# Substitutions in a nanobody against a phage head-tail adaptor

The target was a phage head-tail adaptor from Enterobacterales: MRAGALRYRIKLYRPVISRDESGTEIVTVDYVTTVWAKAEALSHRKIRTADQQPVIEVQQFTVRPRADITINWLVEHQGRFFTVRTVDRNRPDRAIITTEADVQHDRV

The starting nanobody, numbered sequentially along its chain, was: QLQLVESGGGLVQPGGSLRLSCAASGFNIENYSMAWVRQPHGKGLEYIATIDGEGDNSYYSDSVKGRFTISRDNAKNTLYLQMNSLKPEDTAMYYCARLILKTRMVILYKGQGTQVTVSS

In silico complex, binder last:
Amino acid sequence: MRAGALRYRIKLYRPVISRDESGTEIVTVDYVTTVWAKAEALSHRKIRTADQQPVIEVQQFTVRPRADITINWLVEHQGRFFTVRTVDRNRPDRAIITTEADVQHDRV
Amino acid sequence: QLQLVESGGGLVQPGGSLRLSCAASGFNIENYSMAWVRQPHGKGLEYIATIDGEGDNSYYSDSVKGRFTISRDNAKNTLYLQMNSLKPEDTAMYYCARLILKTRMVILYKGQGTQVTVSS
């Protein structure tokens, strides 16, 4: 894979998951590194709409090969956060990371 | 650089009250969901309360609902936790946190904490 195809800097975070006694899941994140990536917004995947279901944004990142990224890692791209859903390592010269944008309910 | 500094902890008797403060620098708390979490000695983190960016919505764990109140002062860039009717089981290190999303408890940054000890 040509280096010129990797045009964006993305930050990678490893989740540290804990669960309190009530069953509430708490995730802290550890910054791991910043890497060059190709970033592609895939066609929006509309889940067949139940009323009030959010639209899911799917982002695909291509990076140099690395073995550490797994499902539930976080990617920060241009100030936005994405949760890793799959990592495709079939090609030896790259890792293709498919992510979903985290839903936000905060006001702007 | 981002910084959260908790204060206001101390030793109190059961039934007492404390107000914790969290001074934020390097970002505006009005733009983010913020939370309080605690860690009893030798245990993992426990969720306490969440407030959204303008303070319109606050959420509480069942263990503190009705006793604790989360609030903030955007002009001072400071988050607060008013703790009333304190119990020995509230003894913990208390942390203020900035969340990525309020619908998942995903903590981007947390401070060093302030110790609260409830003992007779």

All structures and effects on binding described here were computed, making them plausible guesses rather than measurements.

## Asp56Glu + Ile100Phe + Arg104Tyr + Leu108Met

Introducing these four substitutions brought a steep decline in predicted binding. In the binder's third variable loop, CDR3, Ile100 and Leu108 had rested against target Phe81, while Arg104 had formed a hydrogen bond with target Thr83 and a salt bridge with target Asp102. Binder Asp56, in CDR2, had no lasting partner. Tyrosine could not supply arginine's charge, but the mutant had no reliable placement to reveal which change mattered.

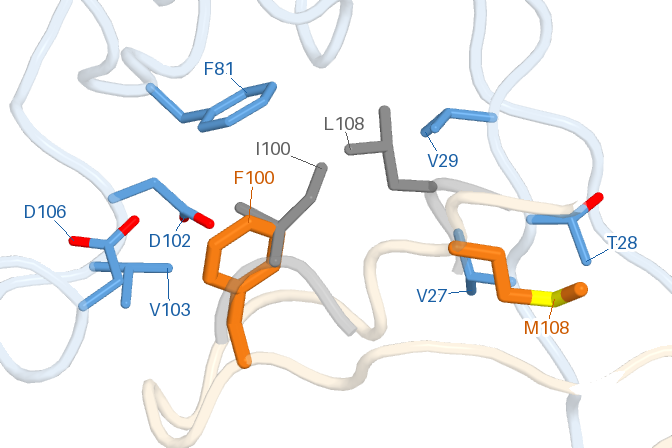
Leu108Met and Ile100Phe near target Val27, Phe81 and Asp102, with old side chains gray, new ones orange and target residues blue. Throughout, dashed lines are the polar contacts of just the one model drawn; some don't hold up in repeat predictions, and the text doesn't count them.

## Asp56Gly + Thr103His + Ile107Thr

Predicted binding after these substitutions was much weaker, with no dependable pose. Binder Ile107 had paired its backbone with target strand residues Val27 and Val29 and leaned on target Thr28, whereas binder Thr103 had only grazed target Val103. Smaller, polar threonine may have supported that pairing poorly.

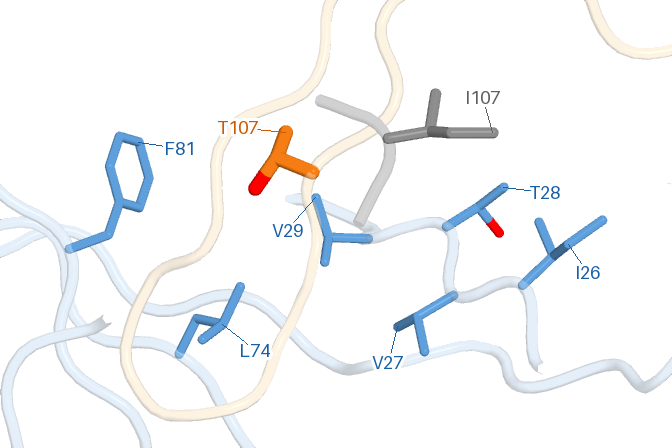
Ile107Thr, overlaid on the earlier pose, beside target Val27, Thr28 and Val29.

## Gly53Ser + Asp56Gln + Ile100Met

Edited in this way, the binder was expected to hold the target less strongly. Binder Gly53 had just reached target Arg107, and flexible methionine replaced a branched side chain against target Phe81. The new geometry was too uncertain to separate the effects.

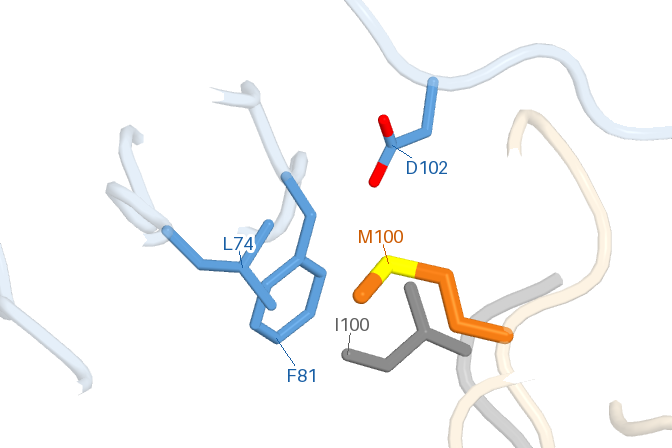
Ile100Met, overlaid on the earlier pose, near target Leu74 and Phe81.

## Arg104His

Against the running best, still the starting design, Arg104His was predicted to be worse and could not be placed reliably. Histidine, shorter and mostly neutral, probably could not reproduce arginine's links to target Thr83 and Asp102, which seemed useful in this version of the loop.

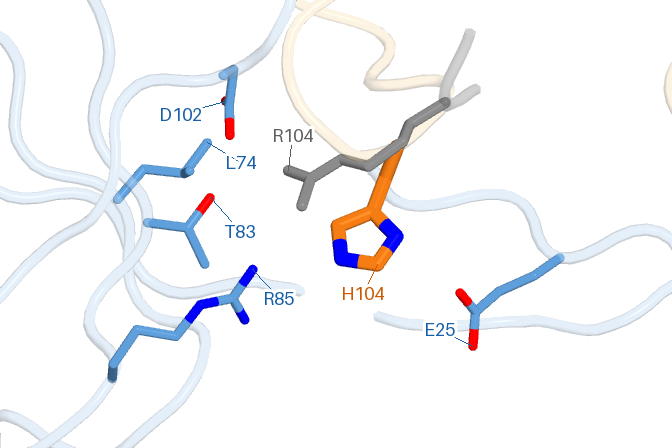
Arg104His, overlaid on the earlier pose, near target Glu25, Thr83 and Asp102.

## Ser33Asp + Asp52Lys + Asp56Gly

Given these CDR1 and CDR2 substitutions, expected binding was essentially unaltered. None of the original residues had engaged the target consistently, and the new Lys52 only brushed target Asp106. Their peripheral location probably made the charge changes tolerable. They were not retained.

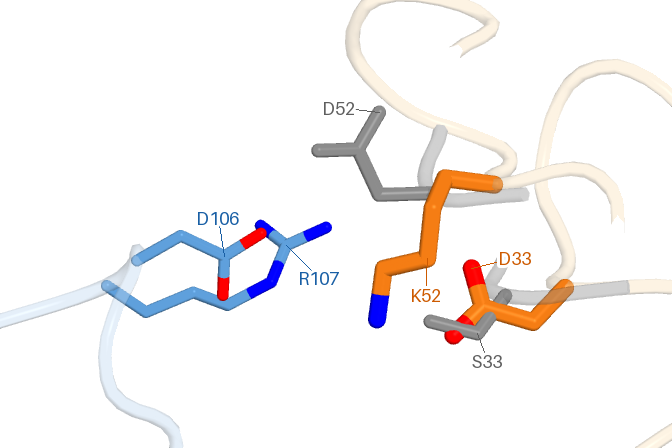
Asp52Lys and Ser33Asp near target Asp106 and Arg107.

## Tyr32Lys + Thr103Tyr + Val106Met + Ile107Met

This combination produced a large fall in predicted binding and no trustworthy complex. Binder Tyr32 and Thr103 had made marginal contacts, but Val106 and Ile107 had lain against target Val27 and Thr28. Exchanging two strand-favoring, β-branched residues for methionines may have loosened that segment.

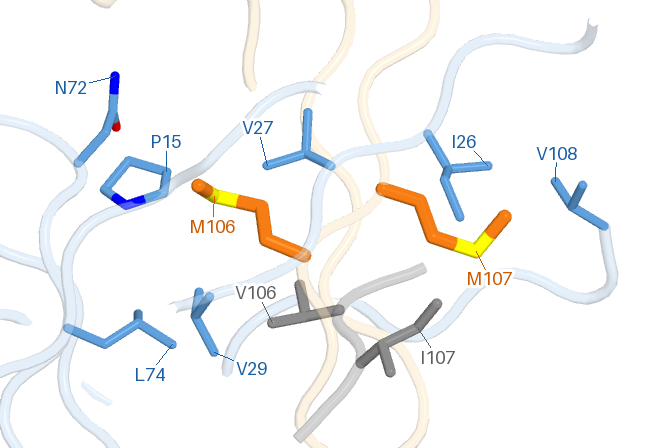
Val106Met and Ile107Met near target Ile26, Val27 and Val29.

## Leu101Tyr + Arg104Asn + Ile107Leu

Modelled binding after these three substitutions was far weaker. They altered both binder residues that met target Asp102, Leu101 and Arg104, along with the strand-pairing Ile107. With the mutant's pose unresolved, no single change could be blamed.

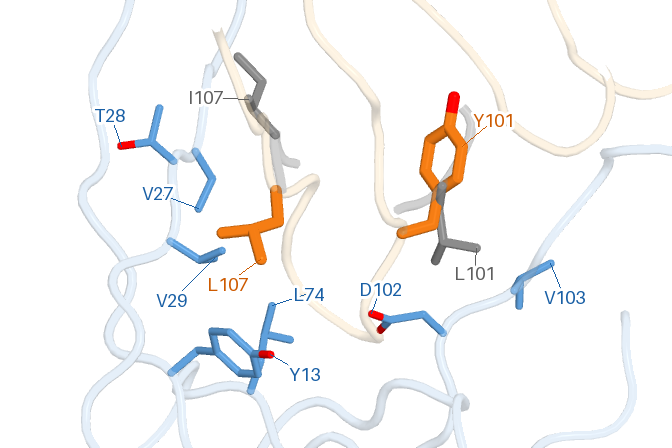
Ile107Leu and Leu101Tyr, overlaid on the earlier pose, near target Val27, Thr28 and Asp102.

## Met105Ile

With Met105Ile, the binder was predicted to bind about as strongly. Isoleucine preserved both the nonpolar contact with target Ile26 and the backbone hydrogen bond to target Val27, suggesting that either hydrophobic residue served. The running best kept methionine.

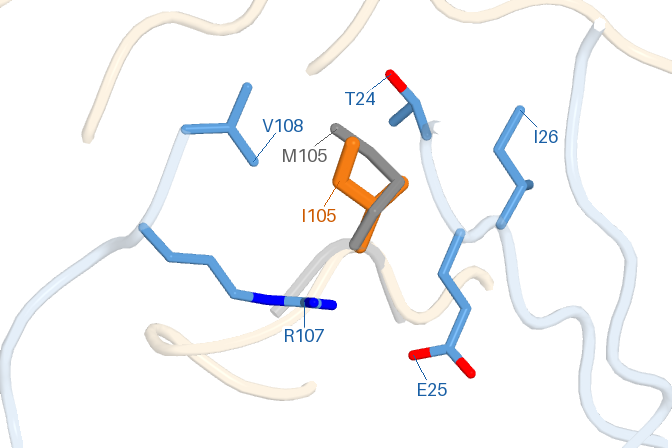
Met105Ile beside target Thr24, Glu25 and Ile26.

## Glu54Tyr + Leu101Val + Met105Val + Ile107Tyr

Compared with the running best, this mutant was computed to be far worse, and its position was uncertain. It removed the charge behind binder Glu54's salt bridge to target Arg107, shortened the side chain meeting target Asp102 and changed both strand-pairing residues. Lost attraction or aromatic crowding at binder position 107 could have contributed.

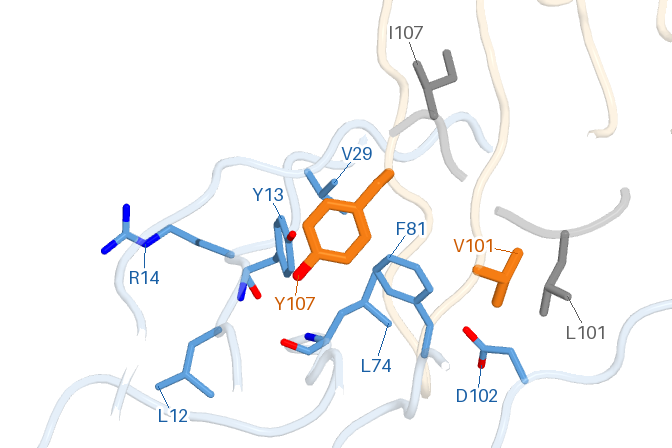
Ile107Tyr and Leu101Val, overlaid on the earlier pose, near target Val29, Phe81 and Asp102.

## Glu54Asp

Given Glu54Asp, predicted binding stayed about level. The shorter aspartate still formed the salt bridge to target Arg107 and also nestled against it, so the acid's length apparently mattered little. The substitution was not carried forward.

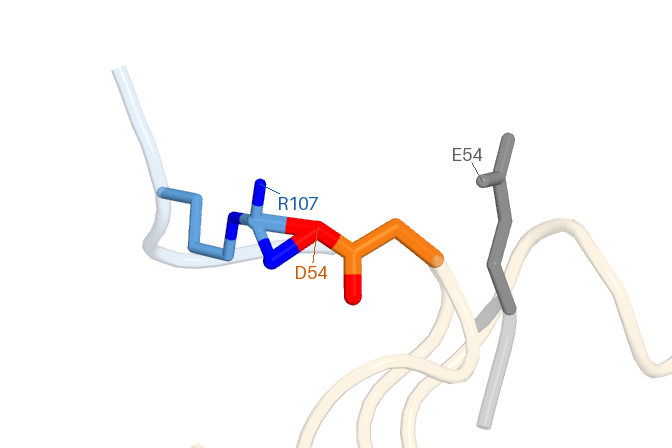
Glu54Asp beside target Arg107, with the old binder overlaid on the new pose.

## Gly53Glu + Ile100Ser + Leu101His + Ile107Phe

Introducing this set sharply reduced predicted binding. Serine offered little nonpolar surface to target Phe81, and phenylalanine added bulk beside the paired strand. Either might have hurt, although no credible pose distinguished them from the other changes.

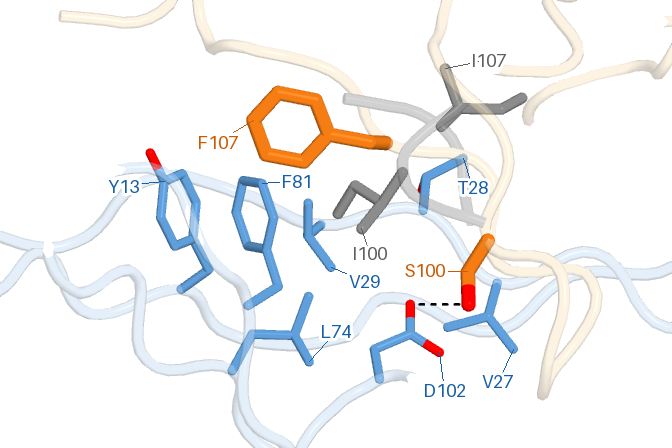
Ile107Phe and Ile100Ser near target Val27, Thr28 and Phe81.

## Tyr32His + Ile100His + Met105Ile

Predicted binding after these substitutions was stronger, and the mutant became the running best. In a shifted pose, binder His100 retained contact with target Phe81, reached target Leu74 and hydrogen-bonded to target Thr83. Binder Ile105 kept methionine's contacts, His32 lost tyrosine's faint touch on target Asp106, and binder Arg104 moved its salt bridge from target Asp102 to Glu25. The added contacts of His100 offered a plausible explanation, but its effect was not isolated.

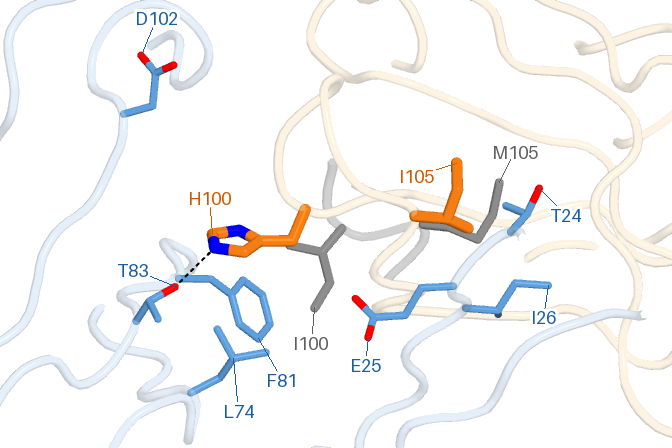
Ile100His and Met105Ile near target Ile26, Leu74, Phe81 and Thr83.

## Ile107Val

Edited by Ile107Val, the new running best was expected to bind far less strongly and lost its well-defined pose. Isoleucine had bonded through its backbone to target Val27 and pressed against target Thr28. Valine kept the β-branch but had one carbon fewer, suggesting that side-chain reach mattered beyond strand preference.

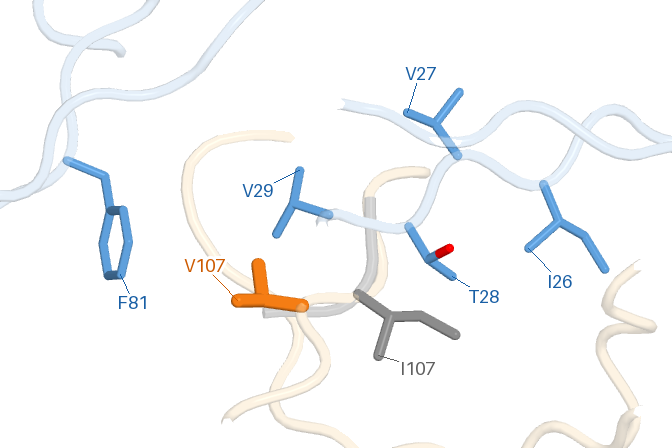
Ile107Val beside target Ile26, Val27 and Thr28.

## Asn28Thr + Asn31Phe + Leu101Asn + Lys102Asp

Set against the running best, this mutant was predicted to be better, and all four substitutions were kept. In CDR1, Phe31 maintained contact with target Arg107, possibly benefiting from an aromatic ring beside a cation, and Thr28 skimmed target Val108. Binder Asn101 met target Asp102 and His105, where leucine had no longer held a steady contact. Binder Asp102 gave up lysine's contact with target His105 and only grazed target Thr83. Contacts with target Leu74, Glu25 and Ile26 also disappeared, so the gain had no simple explanation.

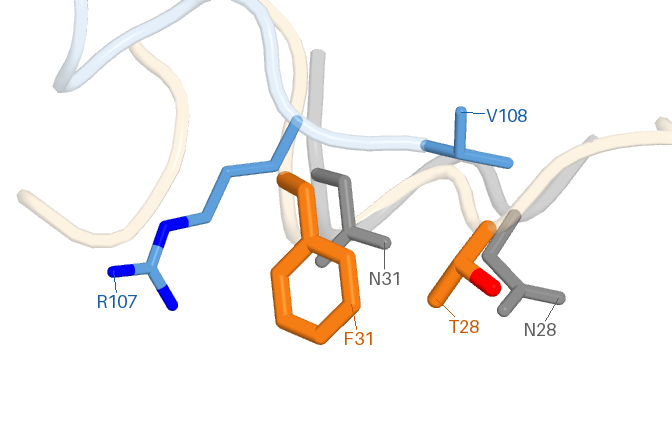
Asn31Phe and Asn28Thr near target Arg107 and Val108.

## His100Leu

Given His100Leu, expected binding improved, and leucine was carried forward. It lost the hydrogen bond to target Thr83 but stayed against target Phe81, suggesting that a well-fitting aliphatic group was worth more here than that bond. Indirect effects may also have helped: binder Arg104 regained target Glu25 and binder Ile105 regained target Ile26, although binder Tyr109 loosened from target Phe81.

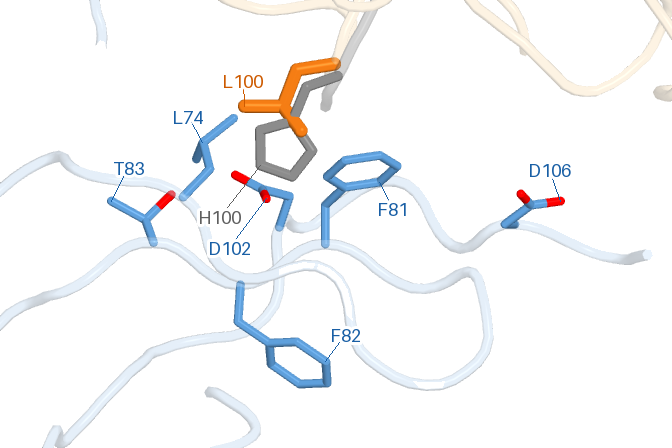
His100Leu near target Leu74, Phe81 and Thr83.

## Phe31Gln + Ser33Thr + Asn101Ser + Arg104Val

These substitutions brought no clear shift in predicted binding and were not kept. Binder Gln31 lost phenylalanine's contact with target Arg107, position 33 switched its hydrogen bond from target Gln104 to Asp106, and Ser101 remained marginal. Binder Val104 forfeited the salt bridge to target Glu25, which therefore seemed dispensable in this setting.

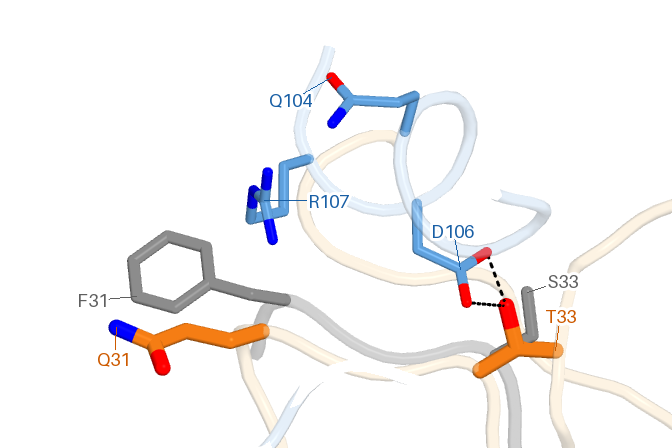
Phe31Gln and Ser33Thr near target Gln104, Asp106 and Arg107.

## Asn101Tyr + Ile107Phe + Leu108Trp

Computed binding after these aromatic substitutions was much weaker. Binder Ile107 and Leu108 had fitted against target Thr28 and Phe81, while Asn101 had made only glancing contacts. The rings may have overfilled the interface, though no reliable structure confirmed this.

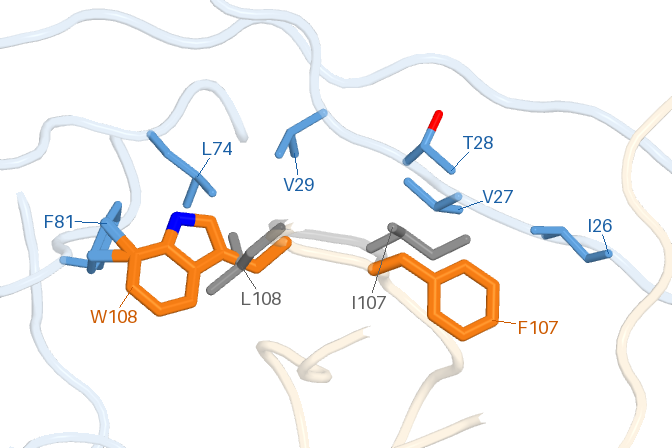
Ile107Phe and Leu108Trp near target Val27, Thr28 and Phe81.

## Phe31Leu + Arg104Asn + Ile107Leu + Tyr109Phe

With these changes, the binder was predicted to bind about as strongly, and the running best stood. Binder Leu107 preserved the backbone bond to target Val27 and lay against target Ile26 and Thr28. Binder Leu31 made only light contacts, and Asn104 and Phe109 made no steady ones. Arg104Asn and Ile107Leu had earlier fared badly alongside Leu101Tyr, which pointed to that tyrosine or the different background as the cause.

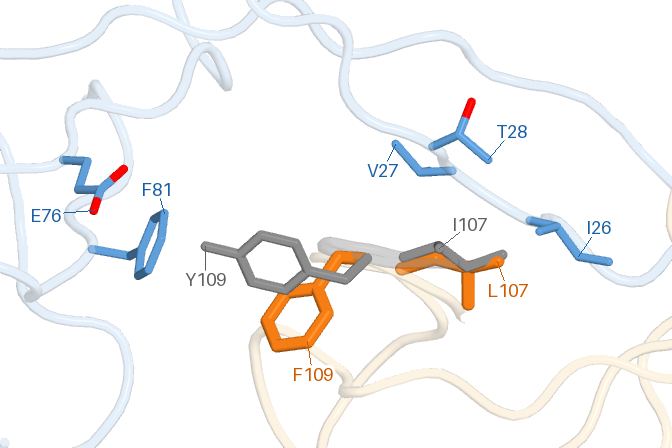
Ile107Leu and Tyr109Phe near target Ile26, Thr28, Glu76 and Phe81.

## The resulting design and the target's preferences

The overall best carried Asn28Thr + Asn31Phe + Tyr32His + Ile100Leu + Leu101Asn + Lys102Asp + Met105Ile. It was predicted to bind far better than the start, with moderate confidence in its interface.

Its sequence was: QLQLVESGGGLVQPGGSLRLSCAASGFTIEFHSMAWVRQPHGKGLEYIATIDGEGDNSYYSDSVKGRFTISRDNAKNTLYLQMNSLKPEDTAMYYCARLLNDTRIVILYKGQGTQVTVSS

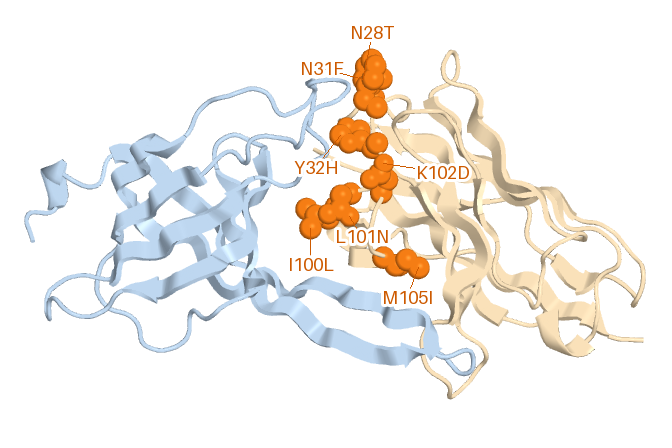
The final complex, with the target pale blue, the binder pale orange and side chains differing from the start as orange spheres.

The predictions favored a hydrophobic CDR3 segment, binder residues 105 to 107, lying along target Ile26 to Thr28 with backbone bonds to Val27. Position 105 accepted methionine or isoleucine, and position 107 isoleucine or, in one background, leucine. Leucines at binder positions 100 and 108 suited target Phe81.

The framework, never varied, extended this surface: binder Lys43 paired with target Glu21, Leu45 met target Ile26, and Glu46 and Tyr47 engaged target Asp20. Contacts from binder Phe31, Ser33 and Arg104 to target Arg107, Gln104 and Glu25, respectively, appeared more negotiable in the final design.

The predictions argued most directly against valine at binder position 107 and, in the starting loop, histidine at 104. Threonine, methionine and aromatic residues at 107 also looked best avoided, although they appeared only alongside other substitutions.